# Mutations in a minibinder directed at a bacterial DEAD/DEAH box helicase

Target, a bacterial DEAD/DEAH box helicase: MPPMSELPIHAALPELLSALSRHNNVVLQAPPGAGKTTVVPLALLDSDWLGERKIIMLEPRRLAARSAAARMAELLGEPVGETVGYQIRAERKSSKHTRILVVTEGILTRLLQSDPELASTALVIFDEFHERSLQGDLSLALCLQSQDYLRDDLKLLVMSATLETEAVAGLLGDAPVVTSEGRSFPVHIHYLPHQQVPDDQRQLPALMARKIVEMMDSESGSLLAFLPGVGEIKRLEELLRATLISRDDIDIAPLYGDLSKQQQDAAIAPSPAGRRKIVLATKLDQAIDSSGIRTLRLRRRRKKPQPSS

Starting binder: MDEELEKAMEEIAKAKDFKDLLKKLKKFKKELMKEIEKLKGLSPEERKEVREEIKEEWQKVINKVVERFLQ

In silico complex, binder last:
């Protein structure tokens, strides 16, 4: 099933492609879950203004950059580092064949220091610009000046989820604003009765294991569970592996900062066809920015355990 | 290079915040474009040399911004 054709961003693609063909600076406003982070860079690979040059895309977080690159590469049927690569502090997967390089903001400023004209770059995409940061703002300002002085063919695309996109367009010199009116997927929030929530947090993993198994049996898709700490994740992982030993279609993937790169990559990577995944995480923003596109069923069916801790 | 351009570059190092930095970068742009305009009529070889000078001056500005704001 080609899920890319079902994402809300597809309705905005013709207007976005037209805007980028006629303007160097464009703003895309699209709500979360519209698919902009993965769909937009891939759709731009066939643009005639790209030539032999590359697309650089900024993500605000290292895990978001790795996850976006992994998702785009998977959609192309390639390993990361071929057409789509990433570079973050202390880690790089790219090659001479890379056409989309996903970076964190510090990497872009270093590229500008060594190559003020970004000679091999046709487009810089500033993703998640609504999160605003000093380094992201500085990078945009520097790219605008490089565009003025050295690269009148350099394109800049700012992608944001918020309605403040008109102010951003003003910074970019009356850049056109393309809006995606994404379809919101229903979110159903269910709370456990207060009496069912244990006072002793040591009992939390056993409760969660039972609820997770119940949900995997009654619902389809993958599941994301949040826990307060690494100890709880390890205990829950043990319980789930024991309980689900007969289910070879379900992968269990913990996600926290002390894991090896291979273990983090396994949690972030999309599940192969026919498989489901249970991700066990401590922080939402370390895991979600890249993985929330295809498997949002956890958000519709399960309240985060202990949402107000 | 021109005294006004050097003054604009020094002001970038003194920028107080991002809004002030944008203002000072705009002034640097204005002064740099004035210097470029004075060089109209240059040969292709001269234009290449001027472009390299612009790249070098812009690189100096980028380094000052990184040192000031991203250390």
């Amino acid at each position: 099933m080609p899920p890319m054709s079902e994402l809300p961003i597809h309705a905005a693609l013709p207007e976005l492609l037209s805007a980028l063909s006629r303007h160097n600076n464009v703003v895309l406003q699209a709500p979360p879950g519209a698919g902009k982070t993965t769909v937009v860079p891939l759709a731009l690979l066939d643009s005639d203004w790209l030539g032999e040059r590359k697309i650089i895309m900024l993500e605000p977080r290292r895990l978001a950059a790795r996850s976006a690159a992994a998702r785009m590469a998977e959609l192309l049927g390639e390993p990361v580092g071929e057409t789509v690569g990433y570079q973050i502090r202390a880690e790089r997967k790219s090659s001479k064949h890379t056409r989309i390089l996903v970076v964190t903001e510090g990497i872009l400023t270093r590229l500008l220091q060594s190559d003020p004209e970004l000679a091999s770059t046709a487009l810089v995409i500033f993703d998640e610009f609504h999160e605003r940061s000093l380094q992201g703002d500085l990078s945009l300002a520097l790219c605008l000046q490089s565009q003025d002085y050295l690269r009148d063919d350099l394109k800049l695309l700012v992608m944001s989820a918020t309605l403040e996109t008109e102010a951003v367009a003003g910074l970019l010199g009356d850049a056109p604003v393309v809006t995606s009116e994404g379809r919101s997927f229903p979110v159903h929030i269910h709370y456990l009765p207060h009496q069912q929530v244990p006072d002793d947090q040591r009992q939390l993993p056993a409760l969660m294991a039972r609820k997770i198994v119940e949900m995997m049996d009654s619902e389809s898709g993958s599941l994301l569970a949040f826990l307060p700490g690494v100890g709880e994740i390890k205990r829950l992982e043990e319980l789930l592996r024991a309980t689900l030993i007969s289910r070879d279609d379900i992968d269990i993937a913990p996600l926290y900062g002390d894991l090896s790169k291979q273990q983090q990559d396994a949690a972030i990577a999309p599940s192969p066809a026919g498989r489901r995944k249970i991700v066990l995480a401590t922080k939402l923003d370390q895991a979600i920015d890249s993985s929330g596109i295809r498997t949002l069923r956890l958000r519709r069916r399960r309240k985060k355990p202990q949402p107000s801790s | 290079m021109d005294e006004e351009l050097e003054k604009a570059m020094e002001e970038i190092a003194k920028a107080k915040d991002f809004k002030d930095l944008l203002k000072k970068l705009k002034k640097f742009k204005k002064e740099l474009m004035k210097e470029i305009e004075k060089l109209k009529g240059l040969s292709p070889e001269e234009r290449k040399e001027v472009r390299e000078e612009i790249k070098e001056e812009w690189q100096k500005v980028i380094n000052k911004v990184v040192e000031r704001f991203l250390q």

All structures and binding effects described here are computed rather than measured.

(1) The first variant combines the binder mutations L21K, K26E, L32E and I62T. Originally, L21 rests on target L138, K26 grazes target Q145, L32 meets target Y149, and I62 sits among target L112, Q113, P116 and L142. With these mutations applied, predicted binding is greatly reduced. No reliable complex emerges, probably because charged or polar groups replace nonpolar contacts, although no single mutation can be blamed.

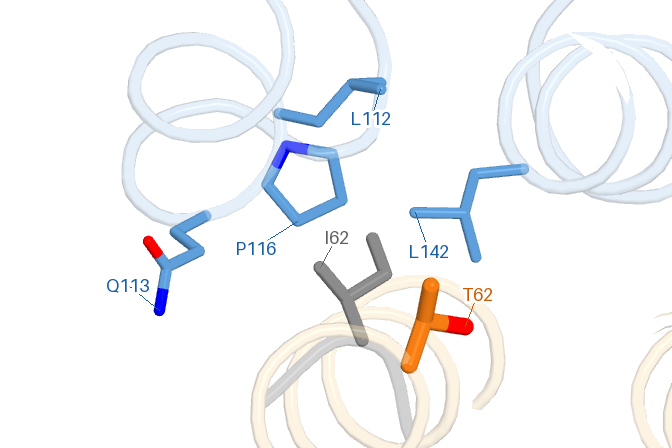
I62T overlaid on the parent pose near target L112, Q113, P116 and L142, with the old side chain gray, the new one orange and target residues blue. Only one of the repeated predictions is pictured each time, with dashes for its possible hydrogen bonds; the discussion ignores those that don't recur across predictions.

(2) F18K, F28G, K29L and M33H alter binder helix 2. F18 contacts target D137 and A141, F28 and K29 meet target Y149, K29 also pairs with target D148, and M33 has no stable contact. Looking at this set, the computed verdict is strongly unfavorable. The binding mode becomes uncertain, plausibly because aromatic packing and a salt bridge are removed together.

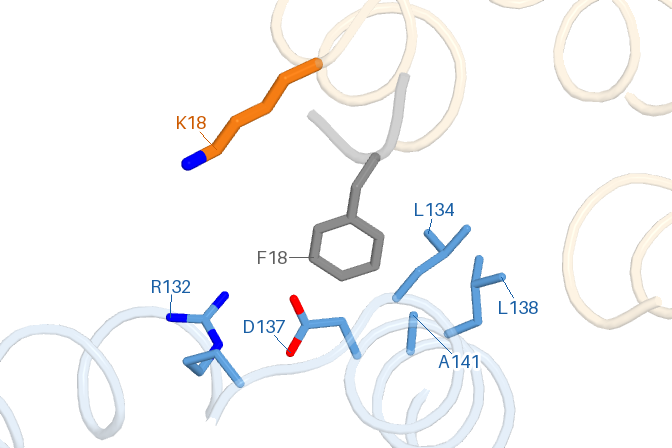
F18K overlaid on the parent pose near target R132, L134, D137, L138 and A141.

(3) F28Y adds a hydroxyl to the helix 2 ring that lies against target Y149. All told, the variant is predicted to bind more weakly. Y28 keeps that contact, but binder K29 loses its packing and backbone hydrogen bond to target Y149, suggesting that the hydroxyl disturbs the local fit.

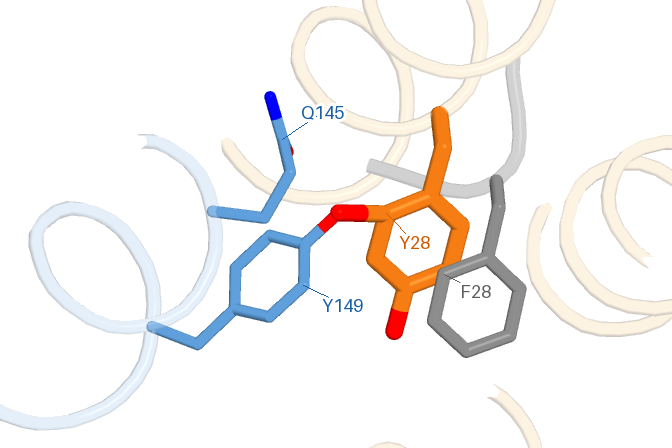
F28Y with target Q145 and Y149.

(4) R51Y replaces a helix 3 arginine that forms a salt bridge with target E117, touches target L150 and hydrogen-bonds to its backbone. The variant behaves in the model as a severely compromised binder. Its placement is unreliable, perhaps because tyrosine cannot supply the charge pairing.

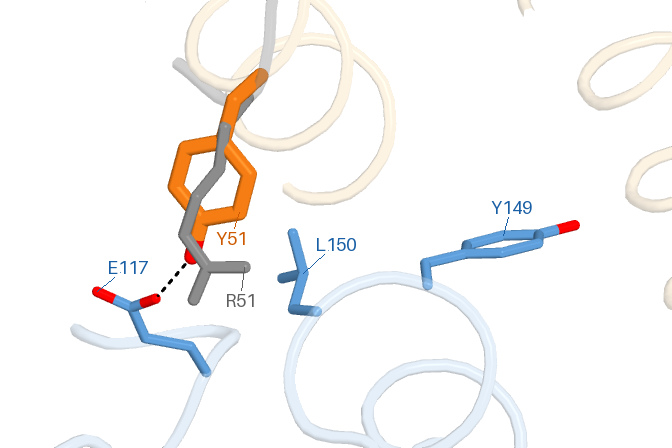
R51Y with target E117, Y149 and L150.

(5) L25M in helix 2 accompanies K55R, Q59L and I62V in helix 3. L25 skims target A141, Q145 and Y149, K55 pairs with target E117, Q59 hydrogen-bonds to the target Q113 backbone, and I62 contacts the target patch around L112 and L142. Carrying these mutations, the binder is predicted to be greatly impaired relative to the parent sequence. No dependable pose results. Loss of the glutamine amide and a smaller side chain at 62 may both contribute.

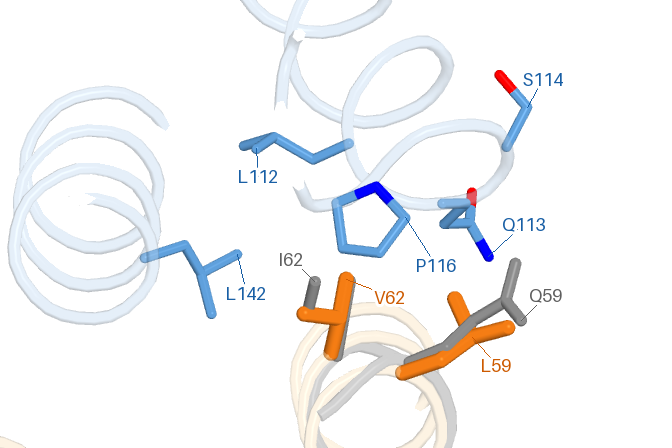
I62V and Q59L with target L112, Q113, S114, P116 and L142.

(6) A13G removes a methyl group from helix 1, at a position without stable target contact. The computed binding outlook is positive, and the variant becomes the parent sequence. G13 also stays off the target, while binder L25 gains a backbone hydrogen bond to target Q145. Any benefit is presumably indirect, perhaps through altered helix packing.

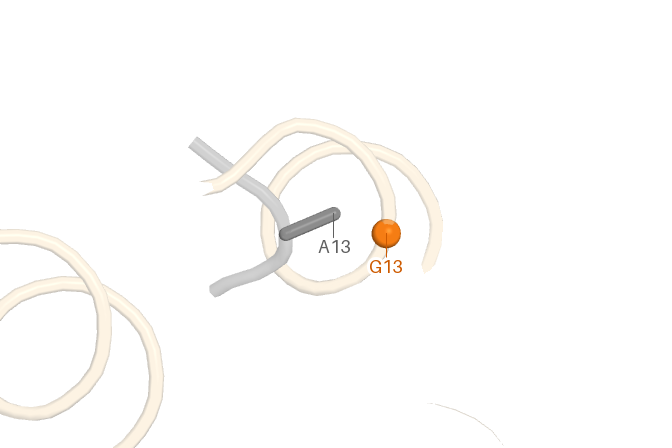
A13G, with no target residue close enough to draw.

(7) L25I alters the helix 2 residue whose backbone now bonds to target Q145. With L25I applied, modelled binding is sharply reduced. The binder cannot be placed with confidence. Isoleucine is similarly hydrophobic but branches nearer the backbone, so shape probably matters here.

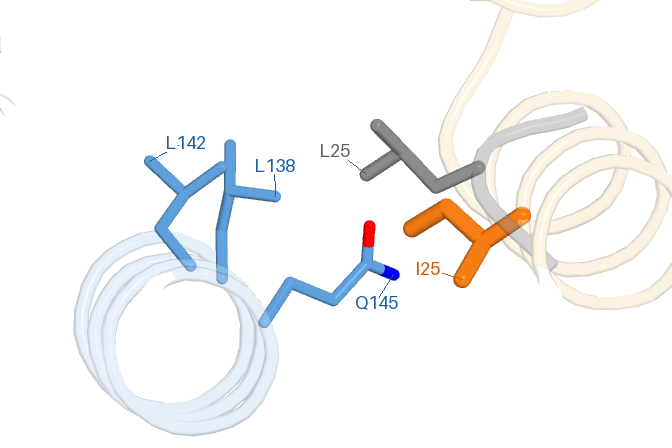
L25I overlaid on the parent pose near target L138, L142 and Q145.

(8) W58L shrinks a helix 3 residue that lies against target L142, Q145, S146 and Y149 and hydrogen-bonds to S146. For W58L, the predicted verdict is unfavorable. L58 touches target P116, Q145, S146, Y149 and L150, but the L142 contact and S146 bond are gone, as is the backbone bond from binder L25. New packing elsewhere, including binder I54 against target Y149, apparently cannot make up for the indole.

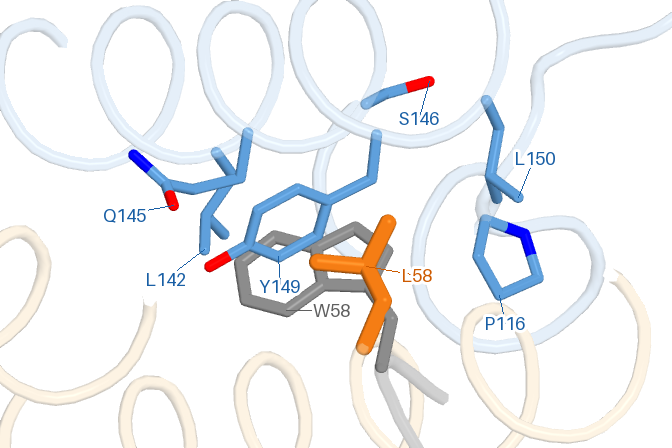
W58L with target P116, L142, Q145, S146, Y149 and L150.

(9) Q71Y changes the binder's C-terminal residue, which only brushes target R110. Overall, the variant is expected to bind about as well as the parent sequence, which is retained. Y71 finds no lasting partner, consistent with a peripheral position.

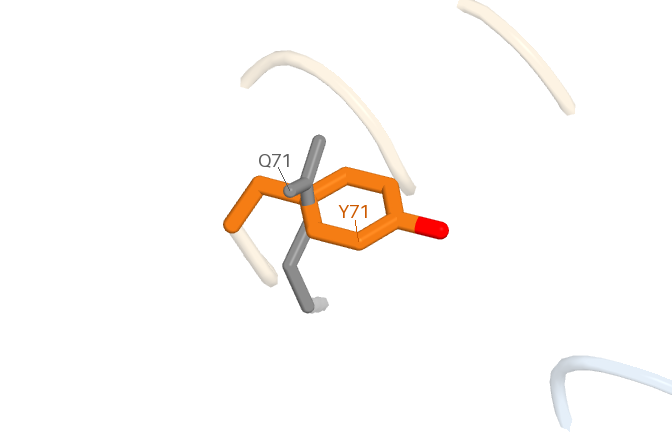
Q71Y, with no target residue close enough to draw.

(10) K55F replaces the helix 3 lysine that lies along target P116, E117 and L150 and forms a salt bridge with E117. The variant is modelled as a much poorer binder. No convincing complex is obtained. Phenylalanine offers nonpolar surface but no charge, which suggests that target E117 needs a cationic partner.

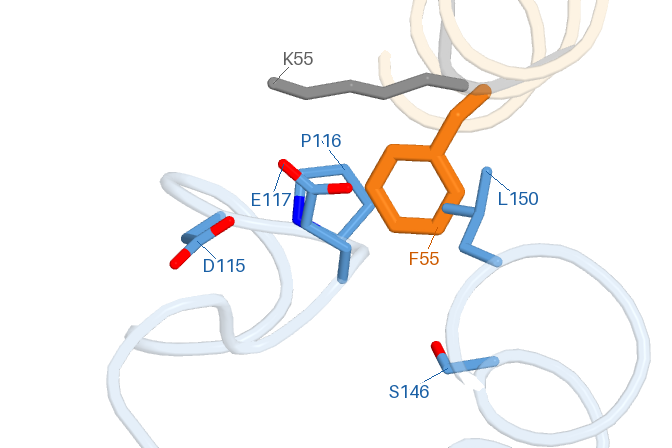
K55F overlaid on the parent pose near target D115, P116, E117, S146 and L150.

(11) L32I changes a helix 2 leucine that touches target Y149. Carrying L32I, the binder is improved in predicted binding and becomes the parent sequence. I32 keeps the same partner and may fit its ring better, although the contacts do not explain the gain. The backbone bond from binder L25 to target Q145 disappears, so it seems dispensable.

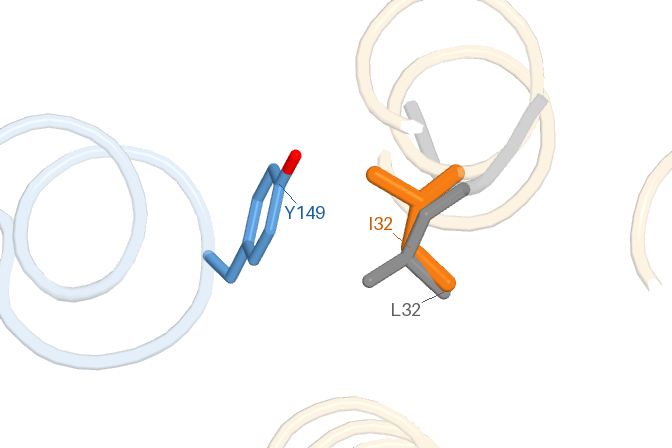
L32I with target Y149.

(12) M33R, K55L, W58L and V66S span helices 2 and 3. In the parent sequence, M33 now touches target Y149, K55 pairs with target E117, W58 bonds to target S146, and V66 meets target Q113. The predicted outlook is strongly negative. The pose is unresolved. Removing K55 or W58 was unfavorable on its own, so both losses probably contribute, while the other mutations cannot be judged separately.

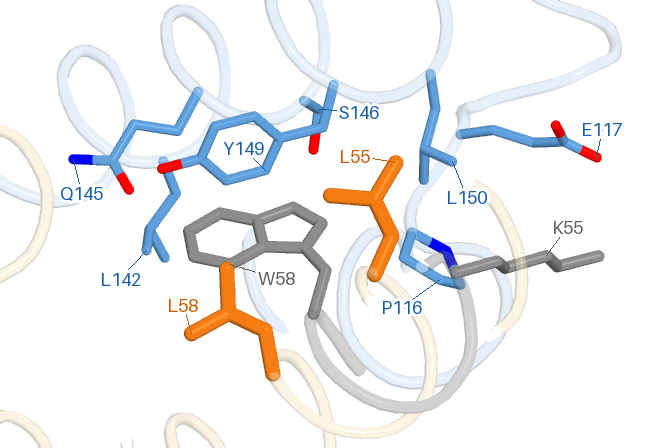
W58L and K55L overlaid on the parent pose near target P116, E117, L142, Q145, S146, Y149 and L150.

(13) D17N neutralizes a binder loop residue with no persistent target contact. With D17N applied, predicted binding is roughly maintained, and the mutation is not carried forward. N17 likewise stays clear of the target, so this charge appears to matter little.

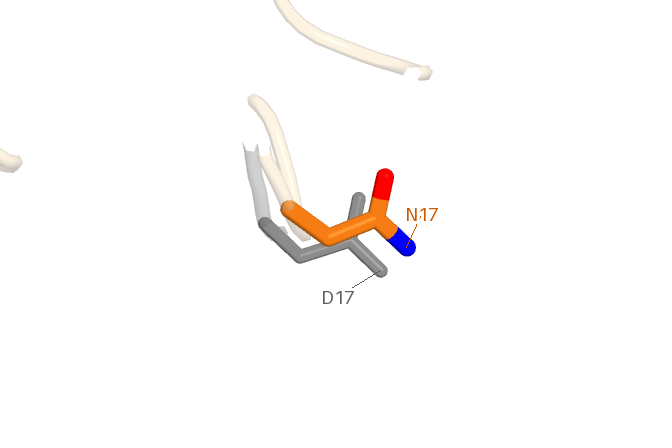
D17N, with no target residue close enough to draw.

(14) F18Y, L21F and F28H in helix 2 are combined with W58K in helix 3. F18 contacts target L134, D137 and L138, L21 shares target L138, and F28 and W58 both reach target Y149. Looking at the combination, the computed verdict is highly unfavorable. No trustworthy pose is found. A charge in the tryptophan site is a plausible cause, but the helix 2 mutations may also disrupt packing.

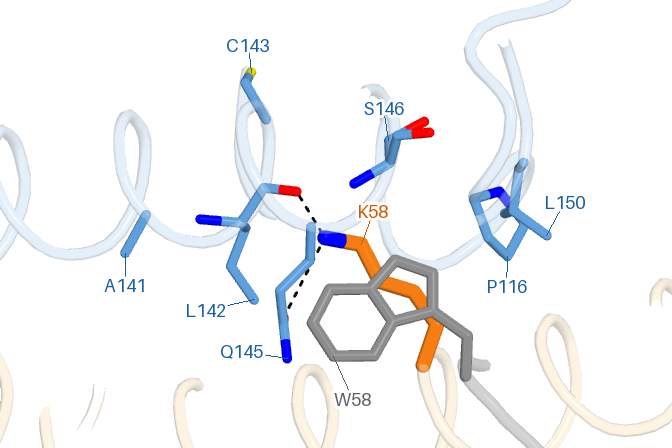
W58K with target P116, A141, L142, C143, Q145, S146 and L150.

(15) A8L in helix 1 and L22M in helix 2 join the loop mutations K16D and L42M. Of the original residues, only L22 reaches the target, lightly, at A141. All told, the variant is predicted to bind more strongly and becomes the parent sequence. M22 settles against target A141, the other new residues make no stable contact, and binder K29 regains its backbone hydrogen bond to target Y149. Methionine's longer reach may help, but its effect is not isolated.

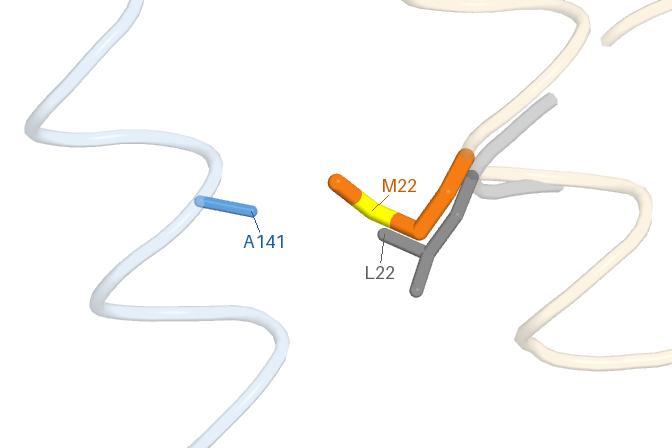
L22M with target A141.

(16) L21Q, L25F, Q59L and L70I affect helices 2 and 3 and the binder's tail. L21 touches target L138, L25 grazes target Q145 and Y149, Q59 bonds to the target Q113 backbone, and L70 rests on target T109, Q135 and L138. In the prediction, the variant behaves as a far weaker binder. Its contacts cannot be assigned reliably. Poorer packing around target L138, crowding at 25 or loss of the Q59 bond could each be responsible.

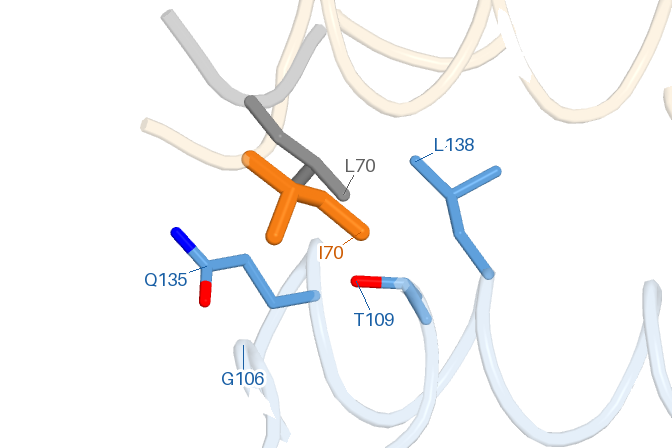
L70I with target G106, T109, Q135 and L138.

The best design is variant 15, which carries A8L, A13G, K16D, L22M, L32I and L42M. Its interface is confidently modelled, and its predicted binding is far better than that of the starting binder.

Final binder: MDEELEKLMEEIGKADDFKDLMKKLKKFKKEIMKEIEKLKGMSPEERKEVREEIKEEWQKVINKVVERFLQ

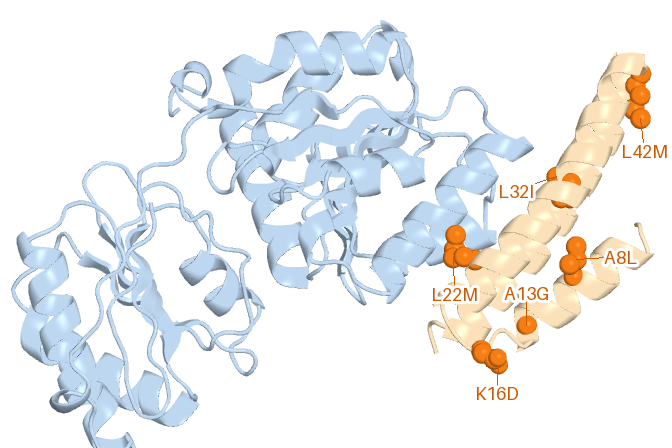
The final complex, with the target pale blue, the binder pale orange and side chains that differ from the start as orange spheres.

The predictions favor a largely nonpolar face on binder helices 2 and 3. Binder F18, L21, V65, F69 and L70 cover target L138, with M22 alongside on target A141. Binder F28, I32, M33 and I36 gather around target Y149, where phenylalanine is preferred to tyrosine at 28 and isoleucine to leucine at 32. Position 58 favors tryptophan, which supplies both bulk and a hydrogen bond to target S146, while binder I62 spans target L112 and L142. Polar contacts complete the interface: binder K29 and K55 pair with target D148 and E117, respectively, and binder Q59 and N63 hydrogen-bond to target Q113.

The predictions disfavor isoleucine at binder position 25 and aromatic replacements for binder K55 or R51, even though R51 makes no stable contact in the final complex. Charged or polar replacements on the nonpolar face also fare poorly, although that evidence comes from combined mutations. The predicted gains come from variants that keep the main contact chemistry and make conservative or off-interface changes.